Q: The target is a 2'-5' RNA ligase family protein from Limosilactobacillus: MKLDELYNNINQQGILAIKNHQEQLDKYLLAPETDLRRGLTIINPLPAHIRRNIMFCIQKLTTVEPVQYFYPASDLHITVIDLIAANNKFDLPVTEKEKYIEVLSQIVAQVNLIHWKLKGIIASPGAFLVKGYYSHELLDLRNLIRKELPANNLVLQERYQTISGHVTFARFTKPLQESRQLLDVLAEMKTIDLGQFTTNTLDLVVHDWYNRSPQLISKLPLRY

The starting design is a 63-residue minibinder: SLEELLEAILGGWDAEEVAIHMLQRSSDPKLLARFFSALKKYRESGSKEDAEEVKKELKNILS

What does the site look like?

A: On the target, it spans a helical stretch including L6, N9, I10 and Q13, strand residues such as A127, L129, H166 and R171, and loops carrying H21 to D26, P125, R159 to S164 and W209. The starting design has no reliable placement against the target. All structures and binding outcomes here are computed, not measured.

Q: What does F36W/E44L, in the binder's third helix, do in the first round?

A: Predicted binding is about unchanged, so the starting design stays. Binder W36 hydrogen-bonds to target Q13, makes a backbone hydrogen bond with Q24, and lies against Q24 and P125, while binder L44 only grazes target L25. The old residues have no dependable contacts to compare, and the new ones bring no evident gain.

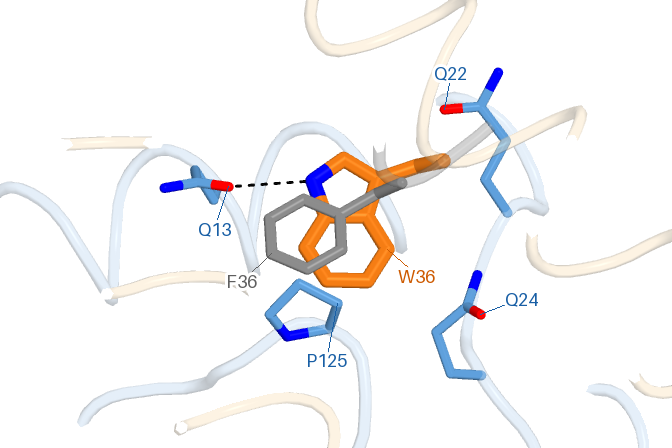
F36W is shown with target Q13, Q22, Q24 and P125, the old side chain in gray, the new in orange and target residues in blue. Each close-up shows one of several predicted models, with close polar atoms joined by dashes; the description keeps to bonds found in a majority of the models.

Q: And E16S, in the second helix?

A: It scores level with the start and is set aside. Trading a negative charge for a small hydroxyl side chain leaves the binder's placement uncertain.

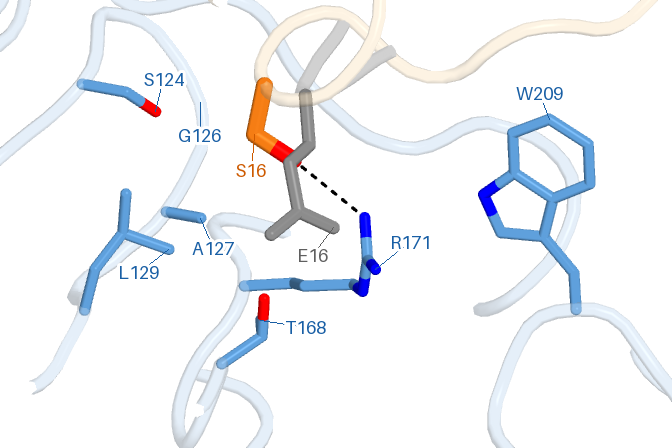
E16S is shown with target residues including A127, L129, R171 and W209.

Q: What about D14R/E16M?

A: This pair comes out behind in the prediction. It reverses a charge in the loop between the binder's first two helices and puts a long, flexible, nonpolar side chain at position 16. No trustworthy pose emerges, and neither substitution can be blamed alone.

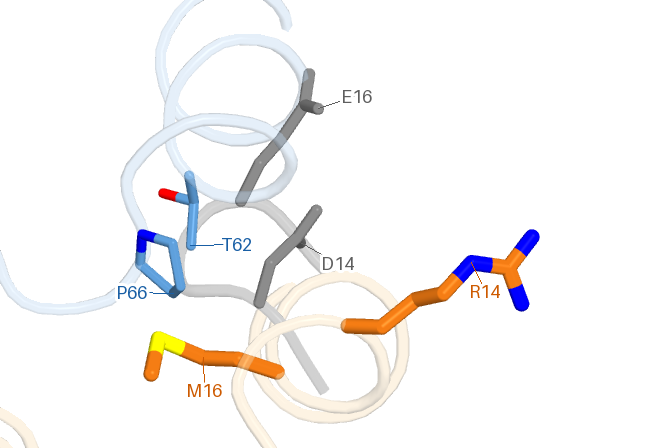
D14R/E16M is shown with target T62 and P66, with the old binder laid onto the new pose.

Q: How does G11W, in the first helix, fare?

A: Predicted affinity decreases. A bulky ring may be hard to fit where glycine sits, just before the loop, but there are no reliable contacts to confirm that.

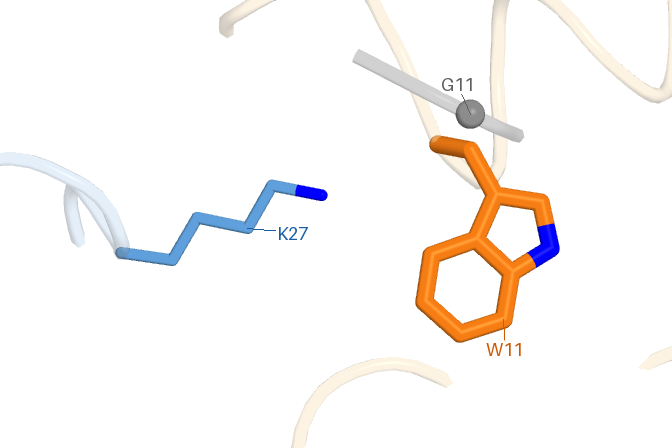
G11W is shown with target K27.

Q: E17D shortens an acidic side chain in the second helix. What follows?

A: The prediction hardly moves, and the starting design remains the best design so far. Binder D17 forms a salt bridge with target R159, hydrogen-bonds to Y160, and rests against Y160 and W209. The pairing is chemically sensible, but plausible contacts alone do not guarantee an advantage.

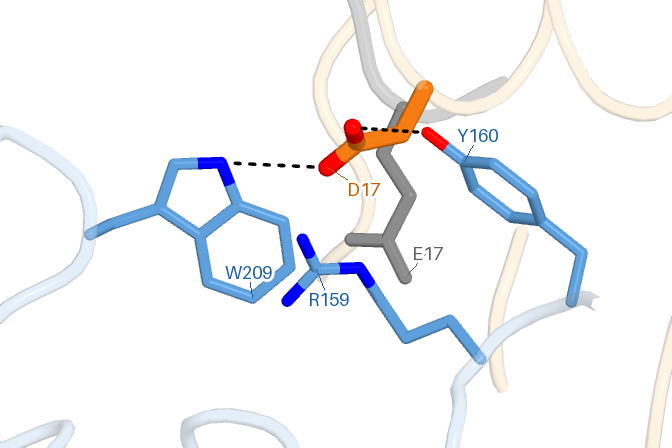
E17D is shown with target R159, Y160 and W209.

Q: What happens with A33R, in the third helix?

A: It scores below the start. A methyl group gives way to a long, positively charged side chain, but with neither version placed reliably, contacts cannot explain the drop.

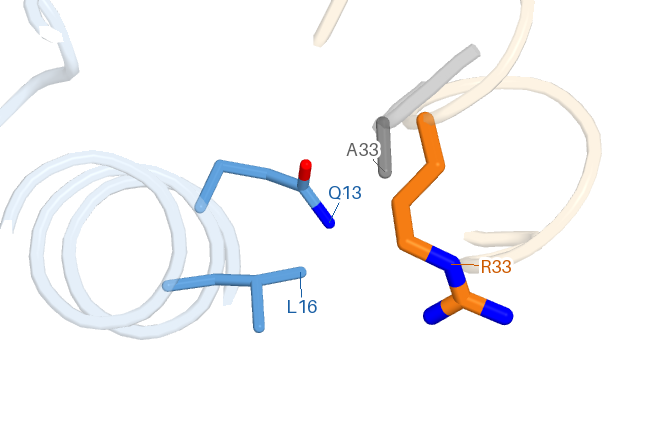
A33R is shown with target Q13 and L16.

Q: And asparagine there, as part of H21L/A33N?

A: Predicted binding is much the same, and the pair is not kept. The second helix gains a nonpolar side chain and the third a small amide, with the pose still unresolved. Position 33 may tolerate asparagine better than arginine, though H21L could be masking a cost.

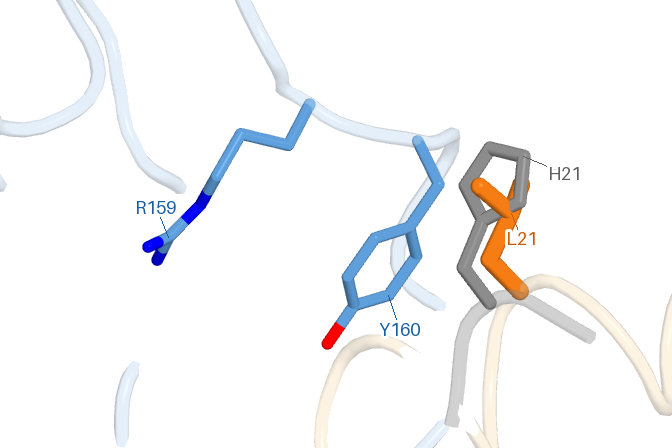
H21L is shown with target R159 and Y160.

Q: What does E17I/Q24D give, with both in the second helix?

A: Predicted binding is reduced. The binder loses an acid at position 17 and gains one at 24, without settling on the target. Since aspartate is tolerated at 17, losing the charge there might matter, but this round cannot separate the two substitutions.

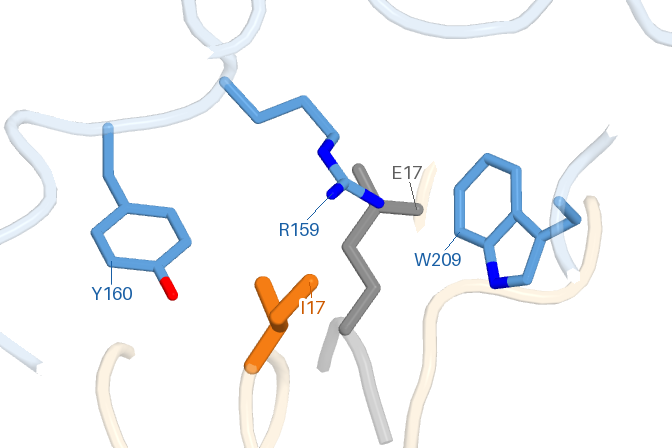
E17I is shown with target R159, Y160 and W209.

Q: How about L39A/E44R, in the third helix?

A: That design falls behind the start in the prediction. It trims a hydrophobic side chain and reverses a charge. Either could be responsible, and there is no dependable interface to inspect.

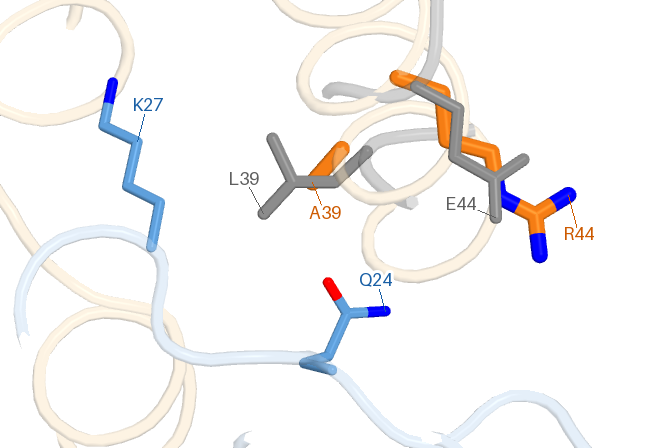
L39A/E44R is shown with target Q24 and K27.

Q: And L39H alone?

A: Predicted affinity decreases here too, with the placement still uncertain. Both designs lacking binder L39 lose ground, which suggests that leucine's hydrophobic bulk is useful, perhaps in holding the binder's own helices together.

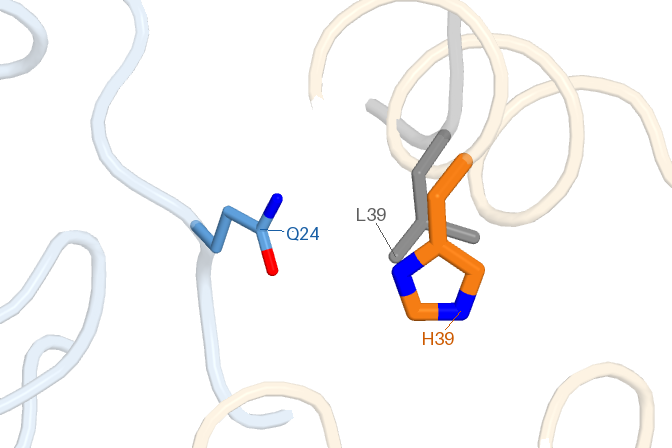
L39H is shown with target Q24.

Q: What does S37D do in the same helix?

A: It scores below the starting design. A small, neutral hydroxyl becomes a charged carboxylate, but without a credible pose the cause remains open.

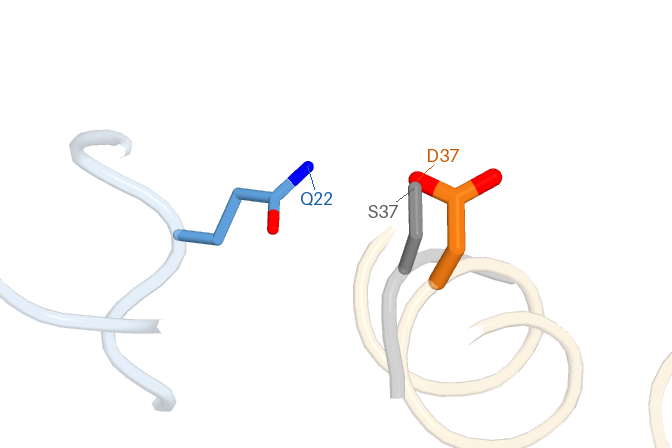
S37D is shown with target Q22.

Q: Back at position 16, what about E16V?

A: Predicted affinity increases, and this becomes the best design so far. Where the glutamate design has no settled pose, binder V16 nestles against target A127 and L129. A compact hydrophobic side chain plausibly suits this nonpolar patch. Removing the charge seems insufficient, since serine brings no gain. Methionine may be too long, although its result is entangled with D14R.

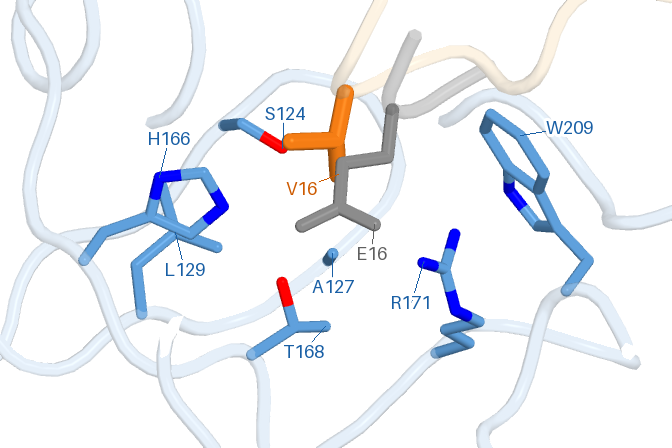
E16V is shown with target residues including A127, L129 and H166.

Q: With V16 carried forward, what does P29T do early in the third helix?

A: Predicted binding is essentially unchanged, so proline stays. Binder T29 keeps the backbone hydrogen bond that P29 makes with target Q13 and adds a hydrogen bond to Q12. Elsewhere, binder E17 loses its salt bridge to target R159, so gain and loss may cancel.

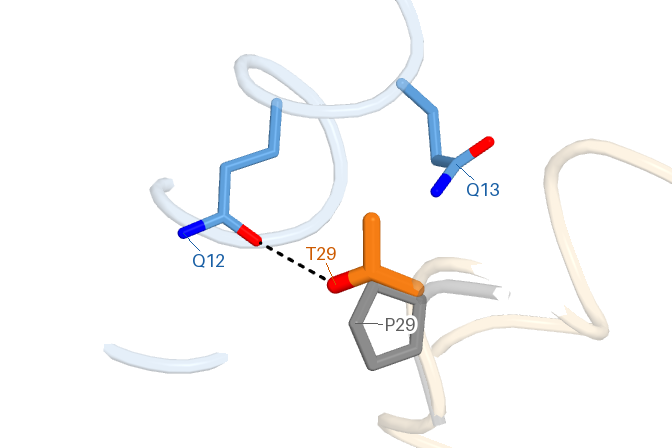
P29T is shown with target Q12 and Q13.

Q: And W13D, in the loop after the first helix?

A: It comes out far ahead in the prediction and is kept alongside E16V. Binder W13 simply leans on target R159 and Y160. D13 still touches both, and adds a salt bridge to R159 and a hydrogen bond to Y160. The likely advantage is that a carboxylate complements arginine's charge and can accept a hydrogen bond from tyrosine.

Other contacts shift too. Binder L5 meets target Y160, and binder I20 moves from Y160 to target L6 and I10. Binder E17 loses its salt bridge to target R159, and binder Q24 loses contact with target L6. The gain may therefore partly reflect a reseating of the binder.

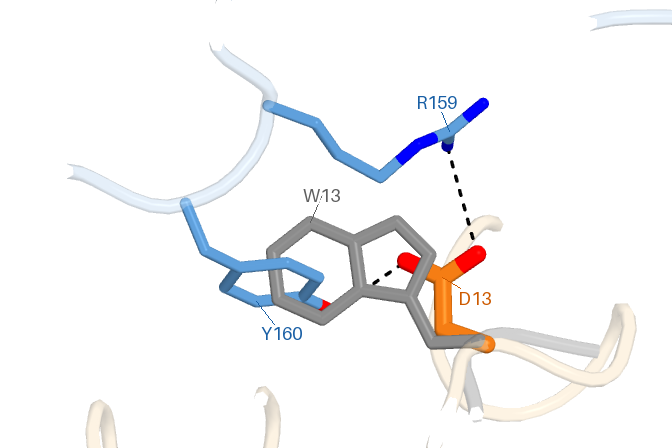
W13D is shown with target R159 and Y160.

Q: On that background, how does K40A in the third helix compare?

A: It scores about even with the best design so far and is not adopted. Binder K40 lies along target Q22 and E23 and hydrogen-bonds to the E23 backbone, whereas A40 touches target Q22 and Q24.

Binder G11 and G12 gain backbone hydrogen bonds to target Y28 and R37, respectively, and binder V16 reaches target H166. Binder D14 also escapes the like charge of target D26. Against that, binder A15 leaves target Q24 and binder E17 leaves target W209. These exchanges appear to balance.

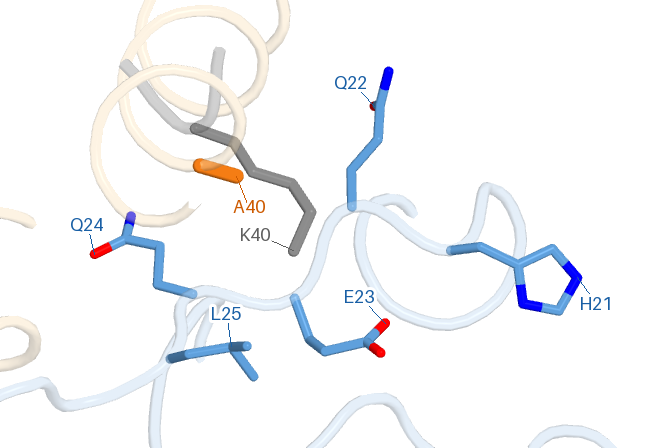
K40A is shown with target H21 through L25.

Q: What about A8E/L23V, in the first and second helices?

A: Predicted binding is improved over the W13D/E16V design, and both substitutions are kept. Binder A8 only brushes target R159 and Y160, while E8 lies against R159 and forms a salt bridge with it. Binder V23 contacts target L6, N9 and I10, just as the larger leucine does.

Meanwhile, binder L5 and D13 lose their contacts with target Y160, including D13's hydrogen bond. Binder I20 now touches that tyrosine, and binder E17 hydrogen-bonds to it, though E17 also approaches the negatively charged target D82. The new salt bridge is an appealing explanation, but neither substitution is tested alone.

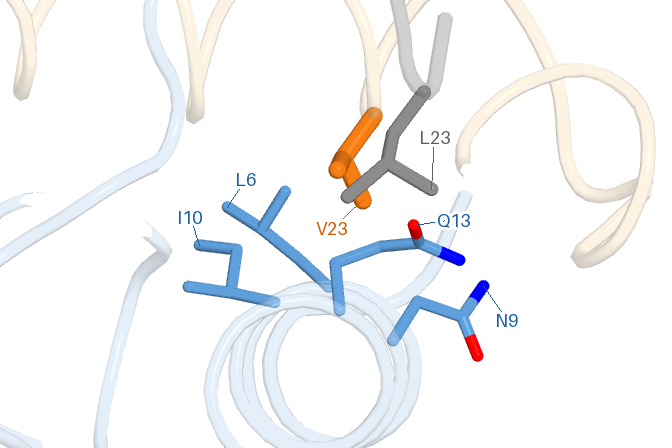
L23V is shown with target L6, N9, I10 and Q13.

Q: Which design is best overall?

A: The one carrying A8E/W13D/E16V/L23V, which scores far above the start and has a confidently predicted interface: SLEELLEEILGGDDAVEVAIHMVQRSSDPKLLARFFSALKKYRESGSKEDAEEVKKELKNILS

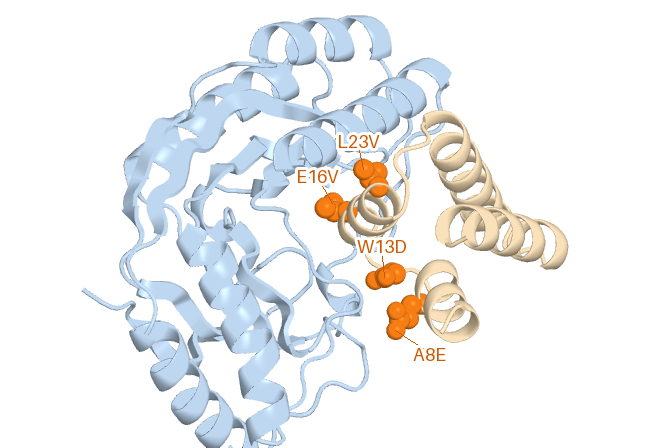
The whole final complex is shown with the target in pale blue, the binder in pale orange and the side chains of A8E/W13D/E16V/L23V as orange spheres.

Q: So what does this target want from a binder?

A: The predictions favor acidic side chains around target R159 and compact hydrophobic ones on the nonpolar patches. The clearest evidence is for aspartate at binder position 13, paired with target R159, and valine at 16, which ends up against target L129 and H166. Binder E8, also at R159, and V23, on the target's helix, are supported only as a pair.

Unchanged residues complete the modelled interface. Binder D14 forms a salt bridge with target R171, while binder E17, I20, H21 and Q24 gather around target Y160. Of these, I20 supplies hydrophobic contact with target L6 and H166, and Q24 hydrogen-bonds to the backbone of target Q161 and I163. In the third helix, binder P29, L32, A33 and F36 engage target Q13, and binder S37 hydrogen-bonds to target Q22.

The predictions disfavor tryptophan at binder position 11, arginine at 33, aspartate at 37 and histidine at 39, though all are assessed only on the uncertainly placed starting design. Binder D14 and E17 remain near the like charges of target D26 and D82, but nothing here shows that removing either acid helps: the paired substitutions that do so both reduce predicted binding.